Student: The target is large ribosomal subunit protein bL25: MFKFKAEVRKEHGKGASRRLRHAGQFPAIIYGGTEPAISVVLDHNQIFNIQEKPEFYSEVLTIEVDGKAVKAKVQAVQRHPFKPKLVHMDFVRV

The starting nanobody, numbered sequentially along its chain, is: QVQLVESGGGLVQAGGSLRLSCAASGRTDSIYFMGWFRQAPGKERDIVAAIDWDDGDTYYADSVKGRFTISRDNAKNTVYLQMNSLKPEDTAVYYCNADLDGGVYYGPFSSWGQGTQVTVSS

This is the structural model for those sequences.
Amino acid sequence: MFKFKAEVRKEHGKGASRRLRHAGQFPAIIYGGTEPAISVVLDHNQIFNIQEKPEFYSEVLTIEVDGKAVKAKVQAVQRHPFKPKLVHMDFVRV
Amino acid sequence: QVQLVESGGGLVQAGGSLRLSCAASGRTDSIYFMGWFRQAPGKERDIVAAIDWDDGDTYYADSVKGRFTISRDNAKNTVYLQMNSLKPEDTAVYYCNADLDGGVYYGPFSSWGQGTQVTVSS
Repeated sequence: MFKFKAEVRKEHGKGASRRLRHAGQFPAIIYGGTEPAISVVLDHNQIFNIQEKPEFYSEVLTIEVDGKAVKAKVQAVQRHPFKPKLVHMDFVRV
Repeated sequence: QVQLVESGGGLVQAGGSLRLSCAASGRTDSIYFMGWFRQAPGKERDIVAAIDWDDGDTYYADSVKGRFTISRDNAKNTVYLQMNSLKPEDTAVYYCNADLDGGVYYGPFSSWGQGTQVTVSS
């Protein structure tokens, strides 16, 4: 069972994602179901380590957003083409 | 969204040169990296060369090091791939790729061009 925290993303636009990367974070989004999409920020090294397990991509995850648990699966991942970095993740609610 | 247009492909003899261009338009202020990938028939799309927009770092696949040079023109949001000493094994469709900073607009990415054919005859 995978469980991790996500922060609601507050900054958008030019340069925002670059600042996240410099802070060791990366953007993601949670969508699907009847609720609005949530743009979030994830800790890069935490997620990078747990996603090395293939089950991360097949199992239902528990994502804690502002103290509320969201059940979701990975819908998509985007990776840096030549560095070991996650660029973005999509999660779909279950 | 970013639109990508590749040009410069064609038929060339082994040992020859080609220069590929990829112009980006649209939401270009969010580019994180740009690069070139290639796909030969029946194979997966493989990275050829790329530039990280944050620090300018470059990458080349081992099979092209010393023969290919990636460069960029930030004013035109364009990357180039200078391909020298071409070999028949370089024959492939070459795709330009750009990745965005991942703002609030997520969905299936259309950050790939349509591709440009490079054919190297022996």

Tutor: Every structure and binding outcome here comes from prediction, not measurement.

Student: What does D52F do in the binder's CDR2?

Tutor: D52 hydrogen-bonds to the target's H80 and forms a salt bridge with its K83. The mutation is predicted to be harmful, and no reliable pose emerges. Phenylalanine can make neither bond, which probably explains the loss.

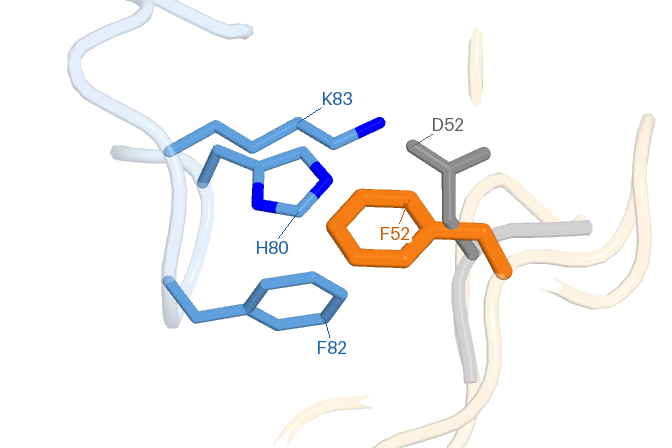
Close-up of D52F beside target H80, F82 and K83, with the old side chain gray, the new one orange and target residues blue. Only one of the repeated predictions is pictured each time, with dashes for its possible hydrogen bonds; the discussion ignores those that don't recur across predictions.

Student: And D101H, in CDR3?

Tutor: D101 pairs with the target's R21. With histidine, the modelled interaction is about as strong. The ring rests against target S17, P27, V87 and H88, perhaps making up for the lost salt bridge. We keep the starting design.

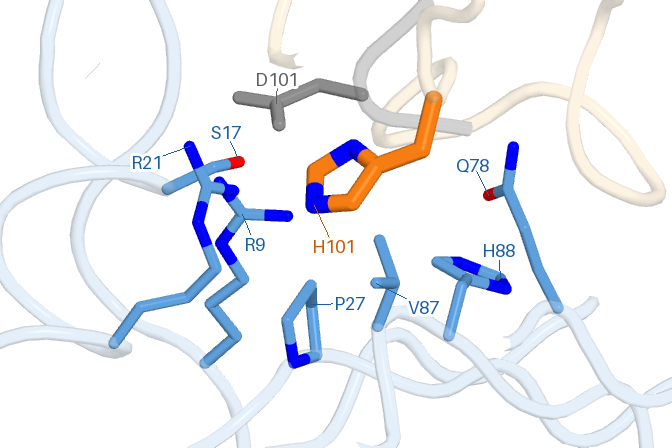
D101H with nearby target residues, including S17, R21, P27, V87 and H88.

Student: What about I51Y?

Tutor: This CDR2 isoleucine only grazes the target's F82. The modelled interaction gets stronger, and the variant becomes the working design. The contacts don't explain why: tyrosine makes no lasting contact with the target, and the binder's D54 loses a backbone hydrogen bond to target R18.

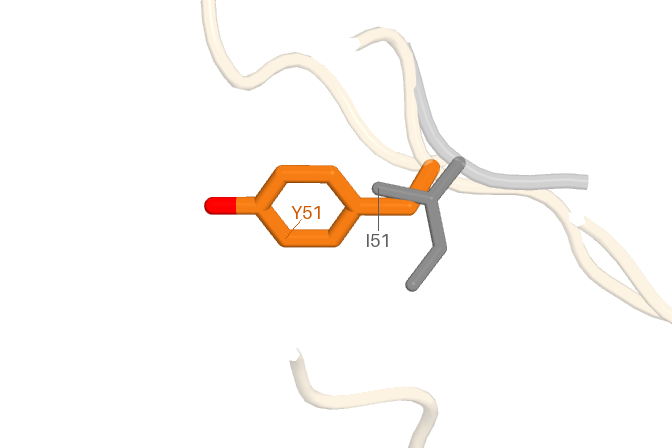
I51Y, with no target residue close enough to draw.

Student: How does G103N fare?

Tutor: G103, in CDR3, makes backbone hydrogen bonds to target R9 and S17. Asparagine is expected to hurt badly, and leaves no dependable pose. Those bonds may require glycine's small size or its unusual backbone freedom.

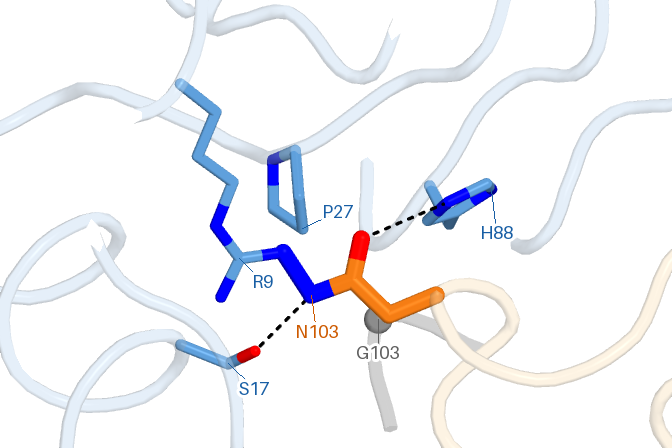
G103N near target R9, S17, P27 and H88.

Student: What happens with Y32T, in CDR1?

Tutor: Y32 lies against the target's H80 and V87. The variant is far less likely to bind, by the model, which cannot place it with confidence. Threonine is probably too short to cover the surface that the ring does.

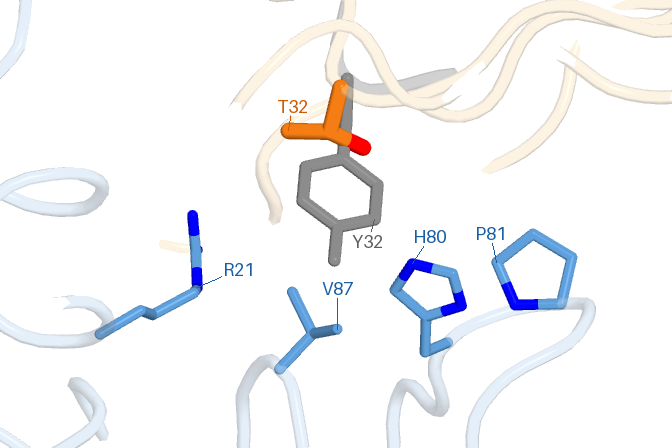
Y32T beside target R21, H80, P81 and V87.

Student: Back at position 101, what does D101L do?

Tutor: It again removes the acid paired with target R21. The modelled interaction gets weaker, with no trustworthy pose. Since histidine is tolerated, charge alone can't be the reason; a site beside arginine and serine may prefer a polar side chain.

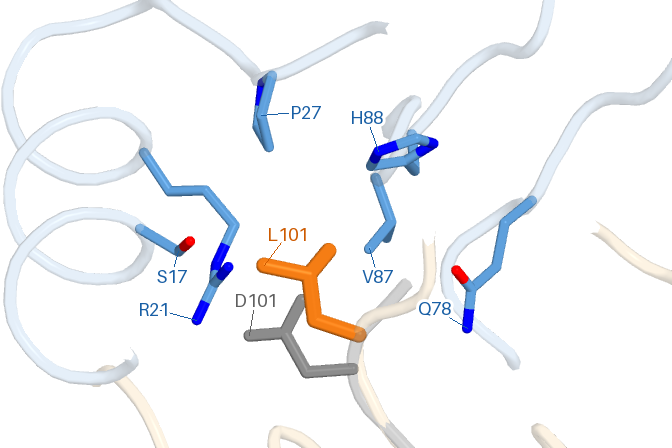
D101L among target residues including S17, R21, V87 and H88.

Student: And I31S?

Tutor: I31, in CDR1, has no persistent target contact. Serine is predicted to be harmless, though no improvement. It brushes target R21, and the pose shifts: binder D29 meets K14, and binder F33 meets Q78 and H80, while the L100 backbone bond to Q78 and the D101 salt bridge disappear. These changes seem to cancel, and the working design keeps I31.

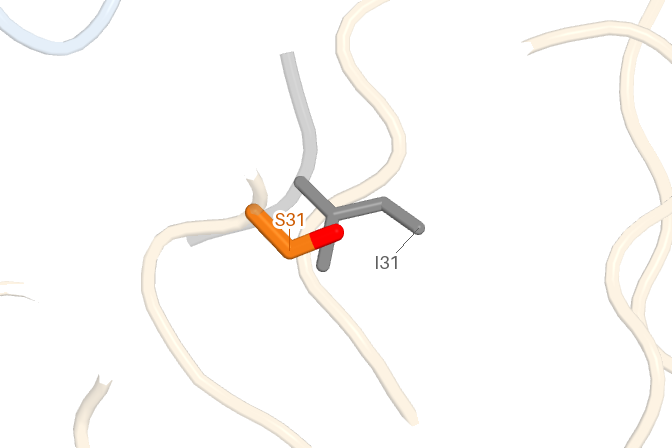
I31S, with no target residue near enough to show.

Student: D55E keeps the charge. What follows?

Tutor: D55, in CDR2, forms a salt bridge with target K83. Lengthening it is expected to help, so E55 joins Y51 in the working design. The glutamate instead touches and hydrogen-bonds to the target's H22, a helix residue that its extra carbon probably brings within reach.

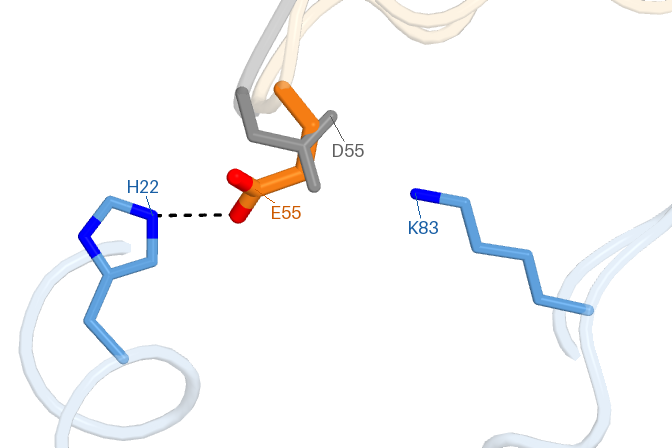
D55E with target H22 and K83.

Student: What about the same swap nearby, D52E?

Tutor: D52 now touches target F82, besides bonding to H80 and K83. By the model, the variant is more likely to bind, and we carry it forward. E52 keeps both bonds and leans on H80 in place of F82, while binder E55 gains a salt bridge to target R18. Unlike phenylalanine, glutamate preserves the acid, and its length may let the loop settle better.

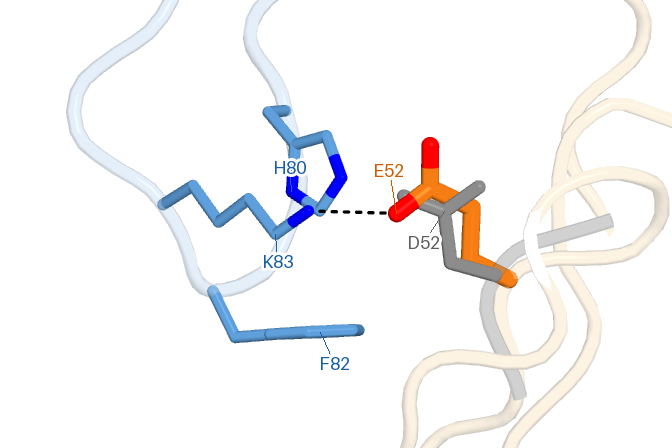
D52E beside target H80, F82 and K83.

Student: What does G102Q do?

Tutor: This CDR3 glycine hydrogen-bonds through its backbone to target Q78 and H88. The mutation is predicted to be helpful and enters the working design. Q102 retains the bond to Q78 and lays its side chain against both residues. Binder Y106 also gains contact with H88 and D90, including a hydrogen bond to D90. The likely benefit is fuller coverage of the target's strands.

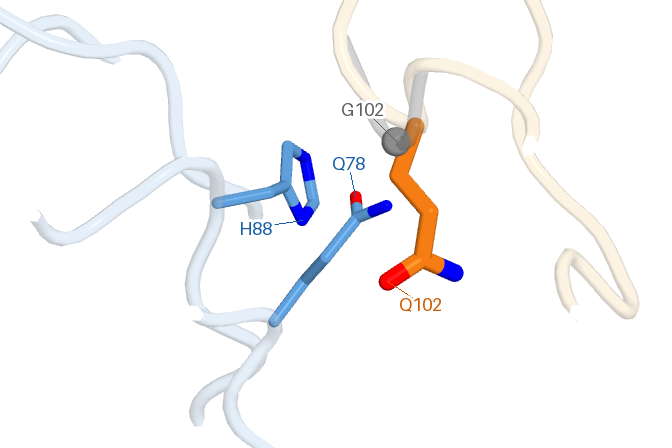
G102Q with target Q78 and H88.

Student: And L100Y, in the same loop?

Tutor: L100 makes a backbone hydrogen bond to target Q78. With tyrosine, the modelled interaction gets much weaker. That bond survives, so the contacts offer no explanation; the larger ring might disturb the loop itself.

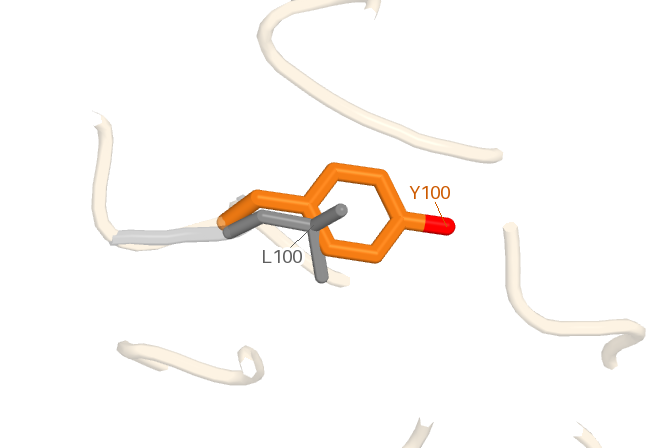
L100Y, with no target residue within drawing range.

Student: How about D57N?

Tutor: D57, in CDR2, sits against target F82 and K83 and forms a salt bridge with the lysine. The mutation is expected to hurt considerably. N57 touches only F82. Farther away, binder Q102 gains a backbone bond to H88, but Y106 loses its hold on H88 and D90. As asparagine is nearly the same shape, the missing charge is the likely cause.

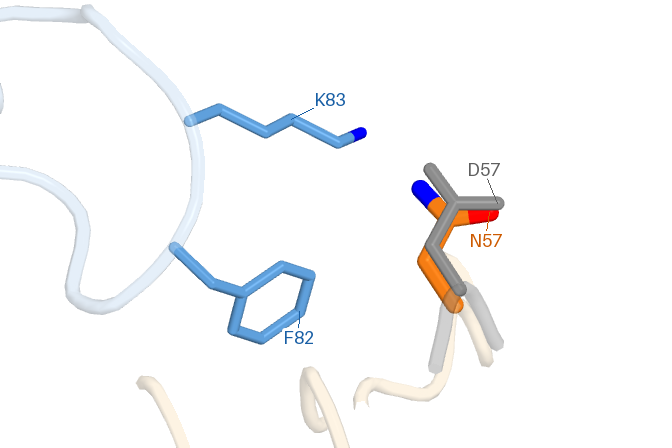
D57N beside target F82 and K83.

Student: What does Y32S give?

Tutor: It replaces the ring resting on target H80 and V87. This is predicted to be very harmful, and no convincing pose is found. Serine and threonine both retain a hydroxyl, so tyrosine's ring and reach appear to be what matter.

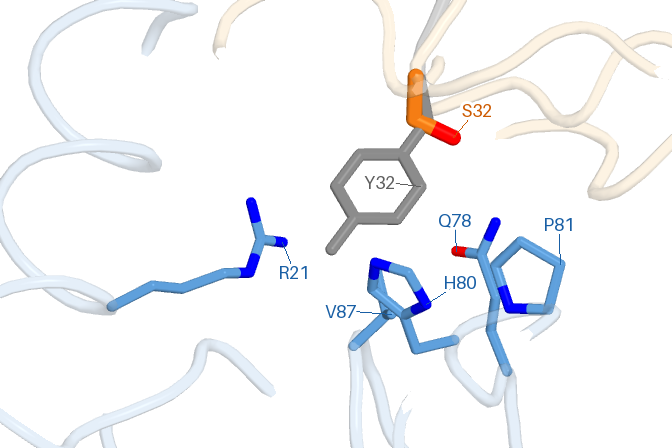
Y32S near target residues including R21, H80 and V87.

Student: And Y106I?

Tutor: Y106, in CDR3, contacts target I29, H88 and D90, hydrogen-bonding to the last. Isoleucine makes the binder much less likely to bind, by the model. I106 touches I29 and Y31, and binder V104 and F109 pick up target H12 and V77. However, Q102 loses Q78, and G103 loses its backbone bond to S17. That rearrangement of CDR3 may be the real cost.

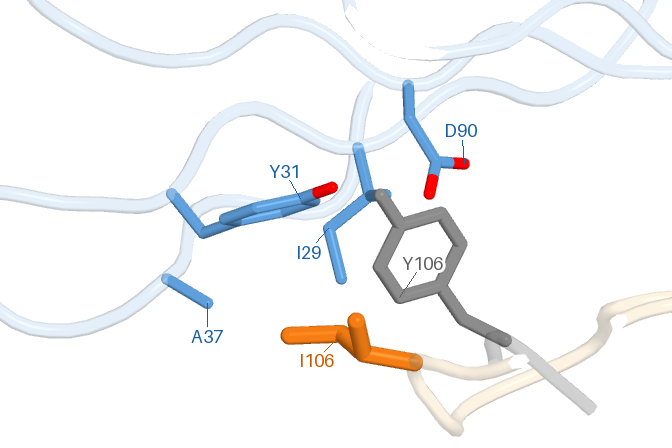
Y106I with target I29, Y31, A37 and D90.

Student: What happens with Q102P?

Tutor: Q102 lies against target Q78 and H88, with a backbone bond to Q78. The modelled interaction gets far weaker, and the pose becomes uncertain. Proline lacks a backbone NH and restricts the chain, so it plausibly disrupts a bonding arrangement that both glycine and glutamine allow.

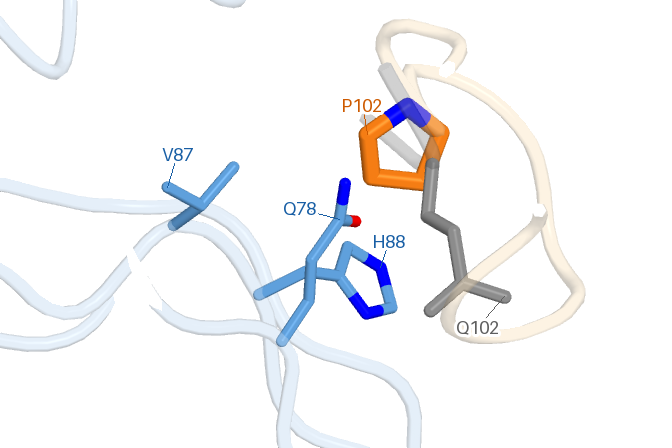
Q102P beside target Q78, V87 and H88.

Student: What about Y106T?

Tutor: This removes the tyrosine on target I29, H88 and D90. It is expected neither to help nor to hurt, and we retain Y106. Threonine has no stable target contact, and binder V104 loses its contact with G13. The tyrosine's contacts therefore look dispensable, which suggests that isoleucine's penalty comes from displacing the loop.

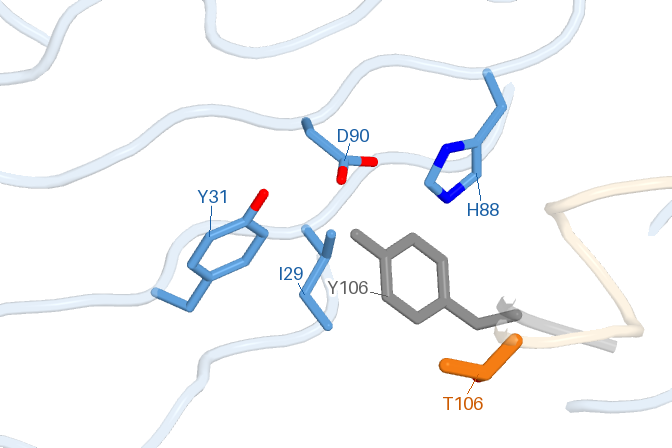
Y106T with target I29, Y31, H88 and D90.

Student: How does F33R fare?

Tutor: F33, in CDR1, rests on the target's P81. Arginine is predicted to be strongly harmful, with no credible pose. Aromatic rings stack well on proline, and a flexible, charged chain is probably a poor substitute.

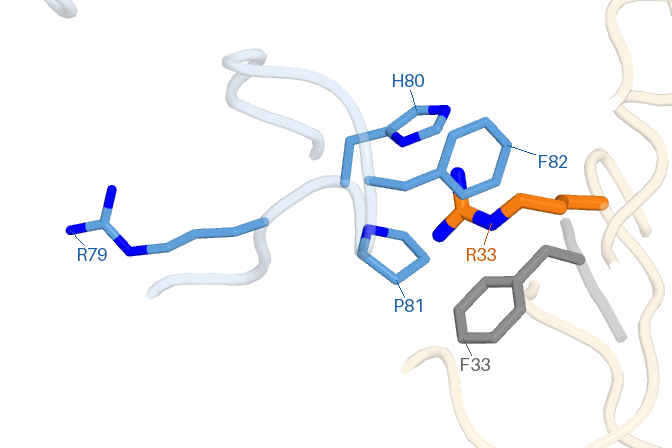
F33R near target R79, H80, P81 and F82.

Student: And F33S?

Tutor: The same ring on target P81 gives way to a small, neutral group. The variant is far less likely to bind, by the model, and again cannot be placed reliably. Losing the ring, common to both mutations, is the simplest explanation.

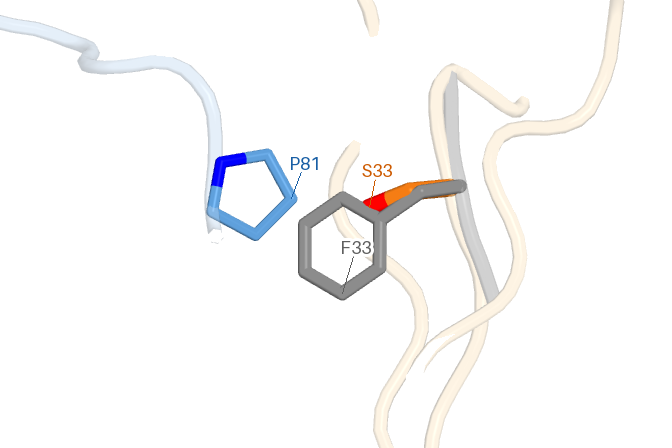
F33S beside target P81.

Student: Which design comes out best?

Tutor: The working design with I51Y/D52E/D55E/G102Q. Its modelled interaction is much stronger than the starting design's, although confidence in the predicted interface is moderate.

Its sequence is: QVQLVESGGGLVQAGGSLRLSCAASGRTDSIYFMGWFRQAPGKERDIVAAYEWDEGDTYYADSVKGRFTISRDNAKNTVYLQMNSLKPEDTAVYYCNADLDQGVYYGPFSSWGQGTQVTVSS

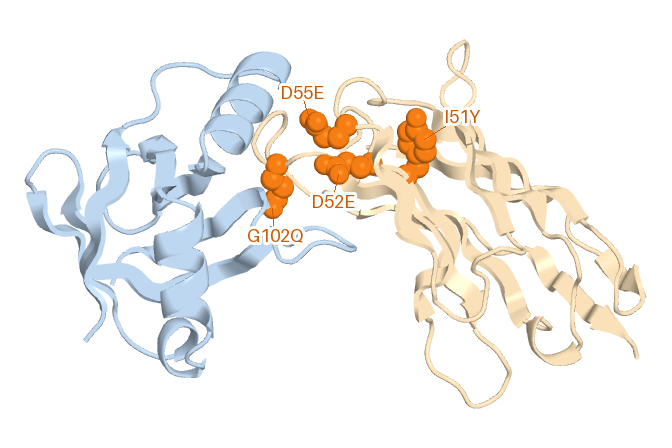
The whole final complex, with the target pale blue, the binder pale orange and side chains that differ from the start as orange spheres.

Student: So what does this target want from a binder?

Tutor: The predictions favor acids in CDR2, facing the target's basic and histidine residues: glutamate at 52 for H80 and K83, glutamate at 55 for R18 and H22, and aspartate at 57 for K83. They favor aromatic rings in CDR1, with Y32 on target H80 and V87 and F33 on P81. Tyrosine is also preferred at binder position 51, for unclear reasons.

In CDR3, they favor preserving the backbone bonds to target Q78, R9 and S17, with leucine at 100, glutamine at 102 and glycine at 103. Position 101 accepts aspartate or histidine, and 106 accepts tyrosine or threonine.

The changes predicted to weaken binding, and so to avoid, are removing the acid at 52 or 57, losing the ring at 32 or 33, and placing tyrosine at 100, leucine at 101, proline at 102, asparagine at 103 or isoleucine at 106.